Biochemist: The target is a RelE family toxin from Eubacteriales, with this sequence: MYNIIFYEGKDGSSGVADLLKELREKADTSKDAKINFCKIVAYLDLLSERGTAMGEPVLKYLGDGIWELRPLRNRILFASYQEDGFIILHHFIKKTQKTPAREIRRAKANLRDFEKRNGG

Our starting minibinder is: DILEEIYDIQAFILSDFYIFQRDILIAAGVDKKDRNELQREFFRLMSELRRKFKSTEGADEETRIRKILKSYREVKKEFKKIFIEVLKKNQ

Backbone model:
């Protein structure tokens, strides 16, 4: 089983945790929000159980150590952490077929920040 | 399939409970290592629930429903115990 860690900024904020809170709050009045909440959690659960062996269409390697989890239209960027874990770095909504370079840059920046504050 | 719906509802409720508890830990100033431990345990328990749901294949519907509901109650109880331990550790 793989350890799933959410990237947190210096103030303890987490984009993915905030996404889940937003979807949970909307789920009482939006079937779409409920479905997205459940899919994101299910995909994170699968990542924890199987790692990257799940393969496409659940996840995809984007290069430079960055992976993409693909629950519905949500995109969650992550990297390996230690031998037995993953760090969840960034999320966005799919609007194009190809992952925009800016989203990958954001994930890399968050990974560098995580490593600087937790690797030293 | 009604069994898939029961599983989905249980997974949603457990996930909703986890998100709420994470907020409480952050507000209480629980450090990141202990919050990560709770998150690890949440995913372990989700995986256990999924395995127990799949392990009911072949049983009659009433038996499957009873076992899935029992498994959910046990997982939720265990998660609450871990949450309380993490919270107390930081007081």
């Amino acid at each position: 089983m793989y350890n799933i860690i959410f990237y947190e900024g210096k103030d303890g904020s987490s984009g993915v945790a905030d996404l889940l809170k937003e979807l949970r709050e909307k789920a009482d009045t939006s079937k779409d929000a409920k479905i997205n909440f459940c899919k994101i959690v299910a995909y994170l659960d699968l990542l924890s159980e199987r790692g990257t062996a799940m393969g496409e269409p659940v996840l995809k390697y984007l290069g430079d150590g960055i992976w993409e989890l693909r629950p519905l239209r949500n995109r969650i960027l992550f990297a390996s952490y230690q031998e037995d874990g993953f760090i969840i770095l960034h999320h966005f909504i799919k609007k194009t077929q190809k992952t925009p370079a800016r989203e990958i840059r954001r994930a890399k920046a968050n990974l560098r920040d995580f490593e600087k504050r937790n690797g030293g | 399939d009604i069994l898939e719906e029961i599983y989905d509802i249980q997974a949603f409720i457990l996930s909703d409970f986890y998100i709420f508890q994470r907020d409480i830990l952050i507000a209480a100033g629980v450090d990141k290592k202990d919050r990560n431990e709770l998150q690890r345990e949440f995913f372990r328990l989700m995986s256990e629930l999924r395995r127990k749901f799949k392990s009911t294949e072949g049983a009659d519907e009433e038996t499957r429903i009873r076992k899935i509901l029992k498994s959910y109650r046990e997982v939720k109880k265990e998660f609450k115990k871990i949450f309380i331990e993490v919270l107390k550790k930081n007081q």

Where does it sit?

Structural biologist: Binder helix 1 lies against the target's helical residues K21, R24, F37 and V41. Helix 2 runs from the target strand at N3 to F6 across to target D45 and S48. All structures and effects here are computed, not measured. Each trial changes the template, the best binder so far.

Biochemist: What is the expected effect of F12A, D16S and R44Y?

Structural biologist: They are expected to diminish binding. In the template, F12 packs against target A27, K34, F37 and C38, D16 forms a salt bridge with target R24, and R44 touches target M1. The variant has no reliable pose, but losing a ring and a charge plausibly hurts.

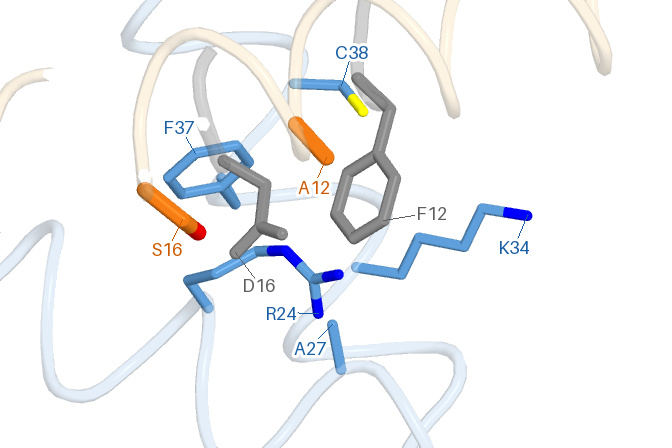
F12A and D16S near target R24, K34 and F37, with old side chains gray, new ones orange and target residues blue. The close-ups each come from a single predicted structure, whose polar contacts are dashed; the discussion ignores those that don't recur across predictions.

Biochemist: What is the likely outcome of D23W, R35Y and F43K?

Structural biologist: Diminished binding is predicted, with no dependable placement. D23 and R35 lose the charges that pair with target K21 and E8. Lysine may also poorly replace F43, whose ring rests on target I4, L44, D45 and S48.

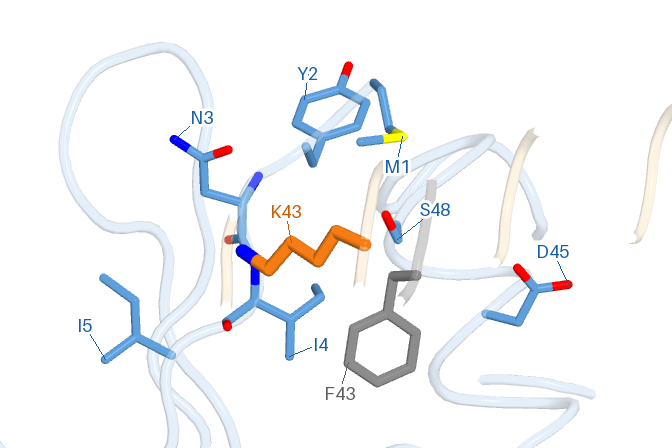
F43K, overlaid on the template's pose, near target I4, D45 and S48.

Biochemist: What's the verdict on R22K, R35Y and F43Y?

Structural biologist: Unfavorable: weaker predicted binding and an uncertain pose. Both arginines pair with target E8, and only lysine preserves the charge. Tyrosine adds a hydroxyl to the closely packed ring at 43, which might also cost something.

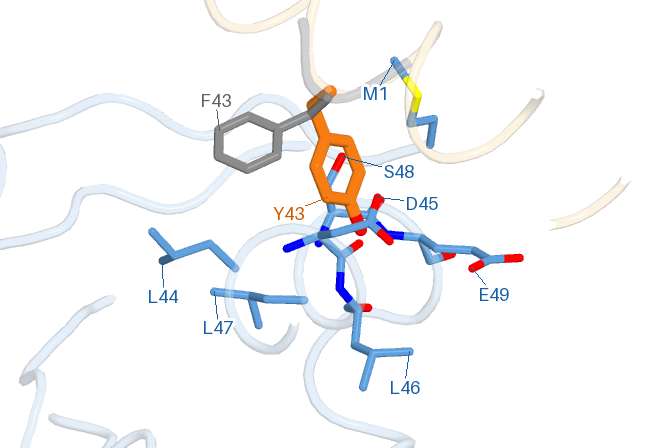
F43Y, overlaid on the template's pose, near target L44, D45 and S48.

Biochemist: Does predicted binding get worse or better with S15G, K32V and R50H?

Structural biologist: Worse, most likely, and the pose is unresolved. Glycine removes the side chain touching target F37 and V41, valine shortens the reach toward target E8, and mostly neutral histidine is unlikely to keep the salt bridge to target D45.

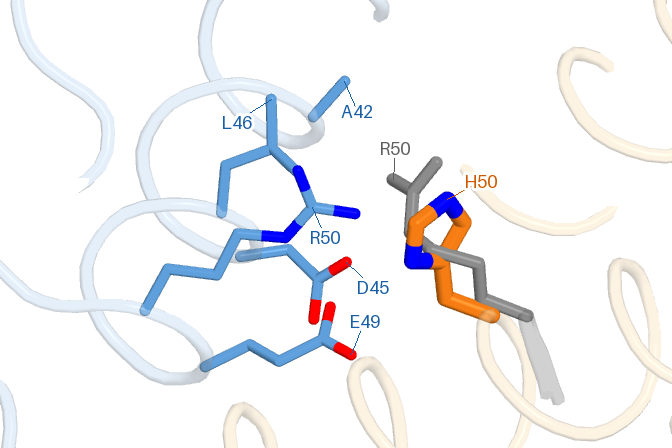
R50H near target D45 and E49.

Biochemist: Would D8S, S15M and F43N bind less well than the template?

Structural biologist: Yes, less well in the prediction, with no trustworthy pose. D8 only grazes target C38, so I suspect the others: methionine may crowd target F37 and V41, and asparagine offers little nonpolar surface to target I4 and L44.

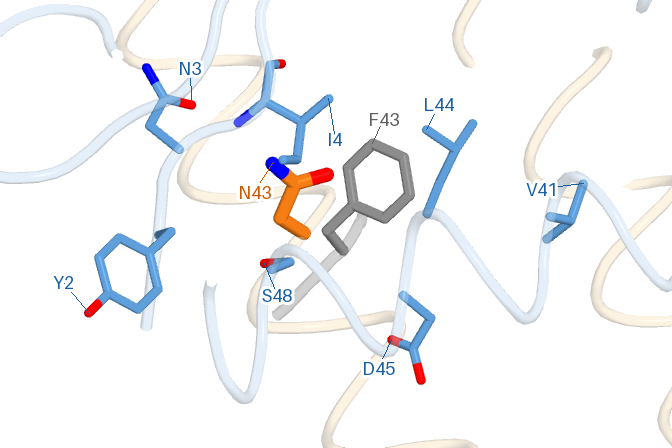
F43N near target I4, L44 and D45.

Biochemist: What happens to affinity with D16E, S47A and R50L?

Structural biologist: Predicted affinity falls, and the placement is uncertain. Glutamate keeps the charge facing target R24, and alanine could keep S47's backbone hydrogen bond to target D45. Leucine cannot form a salt bridge with that aspartate, making R50L a reasonable suspect.

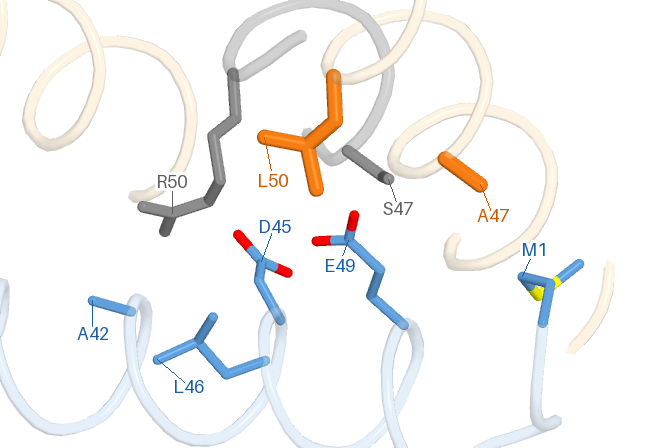
R50L and S47A near target D45 and E49.

Biochemist: What should we expect from F12W, S15V and F43L?

Structural biologist: Reduced binding is expected, without a clear pose. All three new side chains are hydrophobic, so shape may matter: they add bulk beside target F37 and remove the flat ring against target I4 and L44.

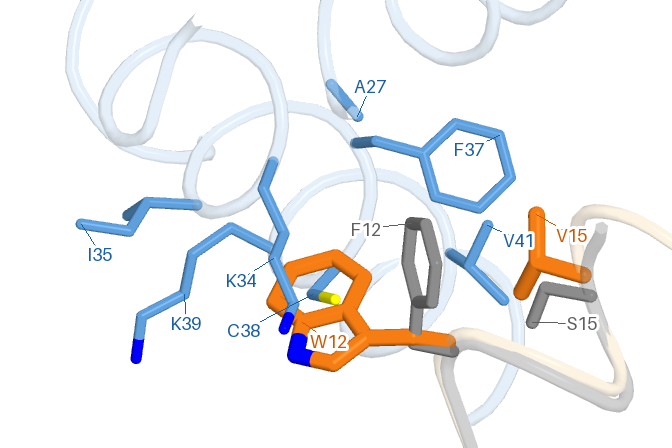
F12W and S15V, overlaid on the template's pose, near target K34, F37 and V41.

Biochemist: What is the likely outcome of F17L, R22Q and M46Y?

Structural biologist: Predicted binding is much improved, so this becomes the template. M46 only brushes target V41 and D45, whereas tyrosine packs against both and A42, and S47 gains a hydrogen bond to target D45. Position 17 makes no steady contact either way. Q22 gives up the bridge to target E8, I19 leaves target L20 and K21, and R40 leaves target N3. The broad ring at 46 plausibly drives the gain, though it isn't tested alone.

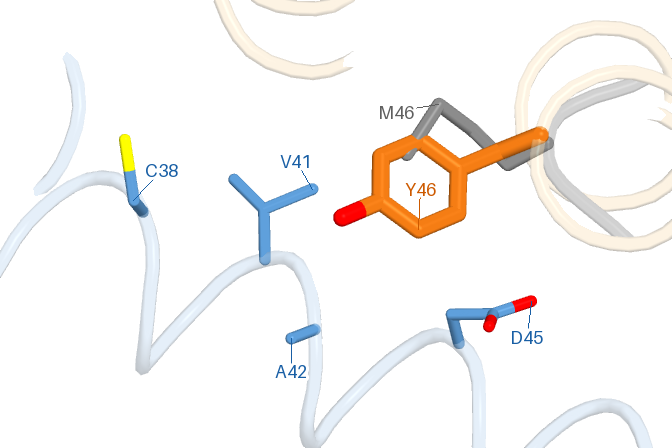
M46Y near target V41, A42 and D45.

Biochemist: Your verdict on I19V, F43S and R44N?

Structural biologist: Unfavorable: far weaker modelled binding. The binder shifts, with S43 merely skimming target M1 and N3, and N44 making no lasting contact. V19 meets target L20 and K21 instead of F37, and F12 loses target K34 and C38. Removing the ring at 43 may unseat both helices.

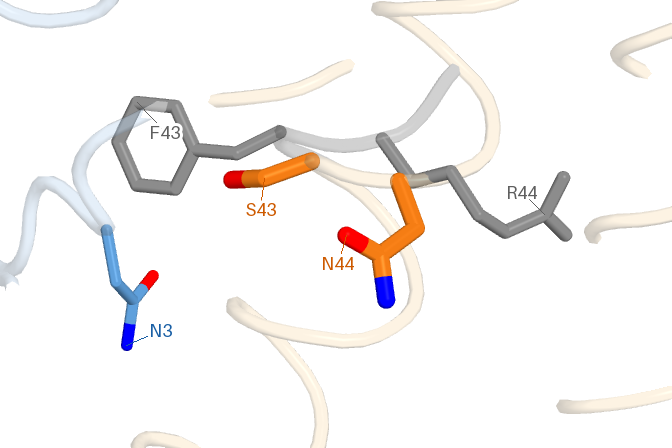
F43S and R44N near target N3, with the template overlaid on the variant's pose.

Biochemist: Worse or better with L14K, S15G and Q91N?

Structural biologist: Much worse, most likely. K14 gains a salt bridge to target D45, but the pose moves. G15 hardly reaches target F37 and V41, and Q39 loses its hydrogen bond to the target I4 backbone. Position 91 stays out of contact. One new ion pair apparently cannot offset the disrupted fit.

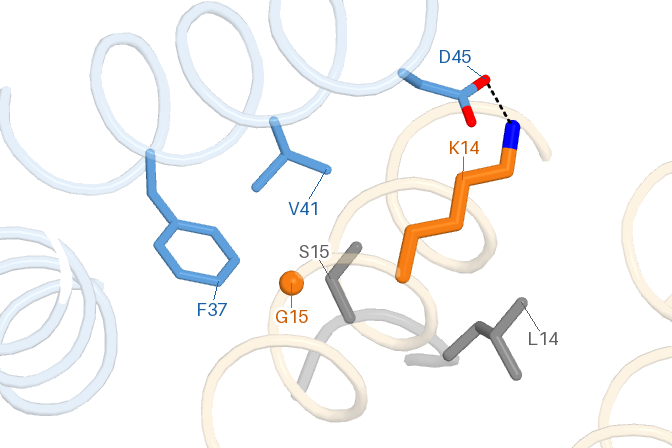
S15G and L14K near target F37, V41 and D45.

Biochemist: Would F43H, R50S and Q91N bind less well?

Structural biologist: Yes, far less well by prediction, with no settled pose. Binder R50 now bridges target D45 and E49, and serine can do neither. Histidine also puts a more polar ring beside target I4 and L44.

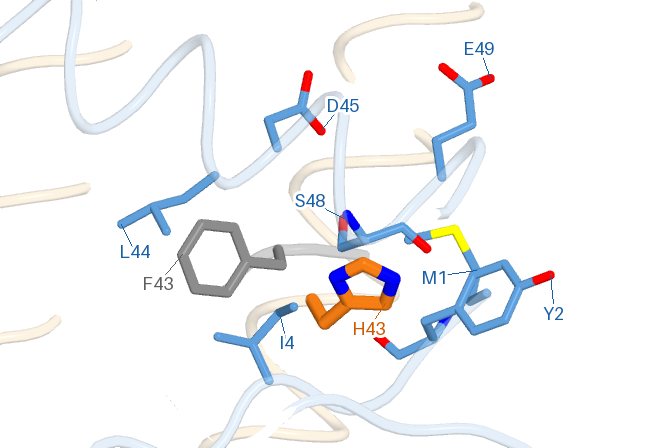
F43H, overlaid on the template's pose, near target I4, L44 and D45.

Biochemist: What happens to affinity with F12L, F42W and R44V?

Structural biologist: Computed affinity drops sharply, and no pose is convincing. Leucine may cover less of target R24, K34, F37 and C38 than F12 does, while tryptophan could crowd target V41. R44 has only a faint contact with target M1 to lose.

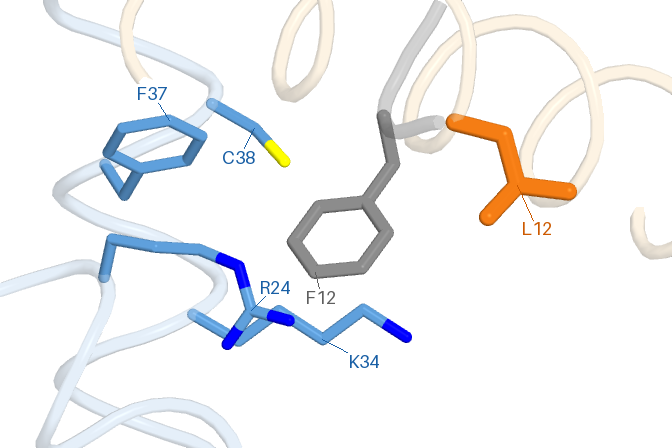
F12L, overlaid on the template's pose, near target R24, K34, F37 and C38.

Biochemist: What is the expected effect of N36D, F43L and Y46R?

Structural biologist: They are expected to diminish binding greatly. The pose is unreliable, but two rings covering the target around V41, L44 and D45 disappear, and a charge replaces N36 against target I5. Any of these could contribute.

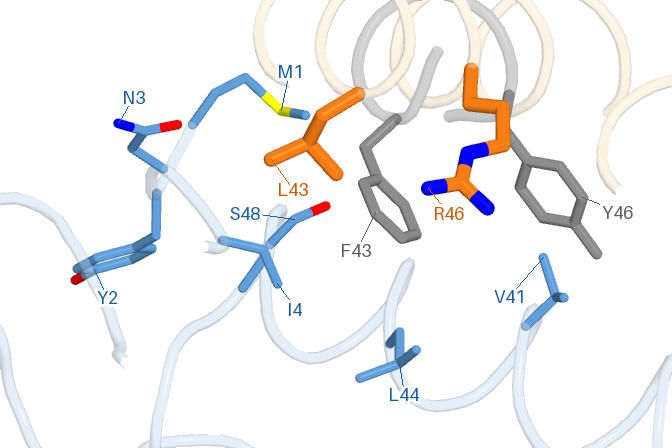
F43L and Y46R, overlaid on the template's pose, near target I4, V41 and L44.

Biochemist: And the outcome of I19L, D31N and E48K?

Structural biologist: Binding is predicted to be much weaker, with no credible placement. I19 packs on target F37, and leucine branches differently, while D31 and E48 have no steady target contacts. The contacts don't explain so large a drop.

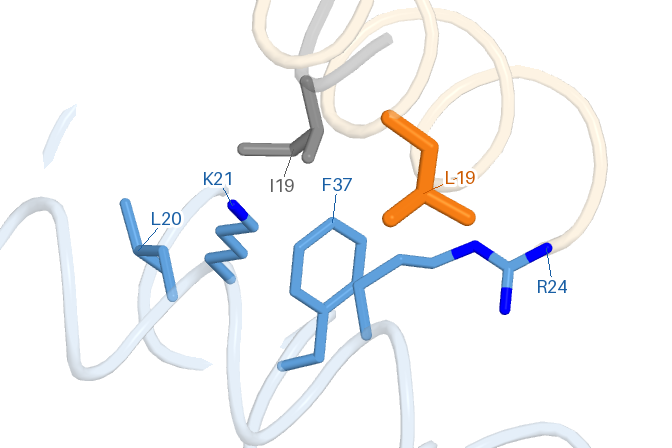
I19L, overlaid on the template's pose, near target L20, K21 and F37.

Biochemist: What's the verdict on Y46R, S47K and R50K?

Structural biologist: Strongly unfavorable for predicted binding, and the pose is indeterminate. All three template residues contact target D45. Positive charge might seem suitable there, but it apparently cannot replace the combination of tyrosine packing, serine hydrogen bonding and arginine geometry.

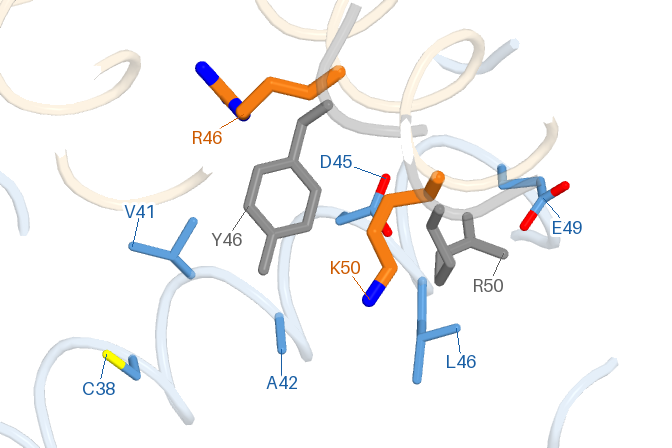
R50K and Y46R, overlaid on the template's pose, near target V41, D45 and E49.

Biochemist: Worse or better with D8E, Y18F and I26K?

Structural biologist: Better, most likely, and all three carry into the template. I26 has no steady contact, whereas the long lysine donates a hydrogen bond to the target G12 backbone. Position 8 stays clear of the target, and F18 loses tyrosine's marginal touch on target F6. The new bond may explain the gain, but it isn't isolated.

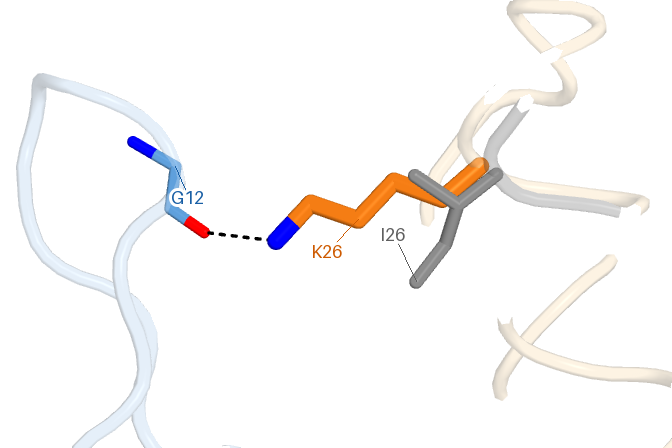
I26K near target G12.

Biochemist: Would K32V, F43H and R50S bind less well?

Structural biologist: Yes, less well in the model. V32 loses lysine's contact with target E8 and hydrogen bond to the target F6 backbone, and S50 loses both salt bridges. H43 hydrogen-bonds to target D45 and S48 but leaves I4 and L44. The binder shifts, pulling F12 off target A27, K34 and C38, so the new polar contacts seem inadequate compensation.

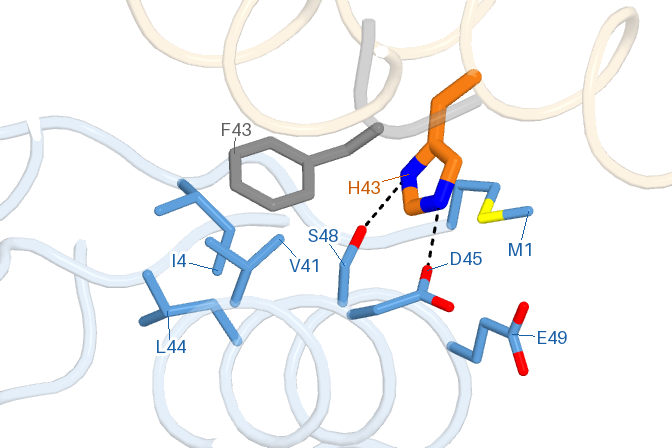
F43H near target M1, D45 and S48.

Biochemist: Which design is best overall?

Structural biologist: The one carrying D8E, F17L, Y18F, R22Q, I26K and M46Y, with a confident interface and far better predicted binding than the start: DILEEIYEIQAFILSDLFIFQQDILKAAGVDKKDRNELQREFFRLYSELRRKFKSTEGADEETRIRKILKSYREVKKEFKKIFIEVLKKNQ

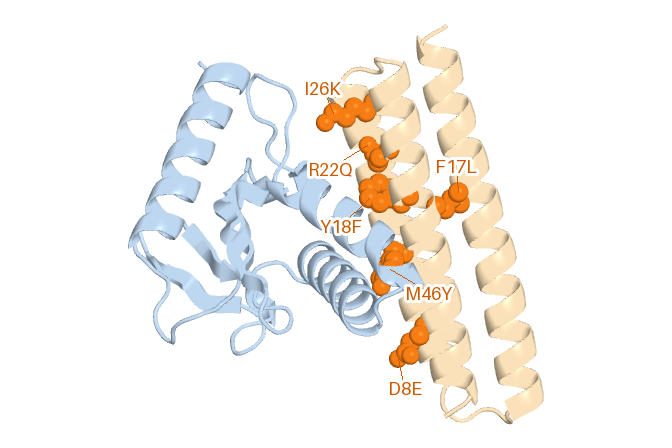
The final complex, with the target pale blue, the binder pale orange and changed side chains as orange spheres.

Biochemist: So what does this target want?

Structural biologist: The predictions favor aromatic packing: F12 against target F37 and C38, F43 against target I4 and L44, and F42 and Y46 against target V41. Small S15 and branched I19 complete the fit at target F37.

Around those, they favor acidic D16 and D23 facing target R24 and K21, and basic R35, R50 and R51 facing target E8, D45 and E49. K26, K32 and Q39 hydrogen-bond to the target backbone, and S47 to target D45.

They argue against replacing F12, S15, F43, Y46 or R50, or trading packing for an extra polar contact. Every trial combines changes, though, so each individual preference remains an inference.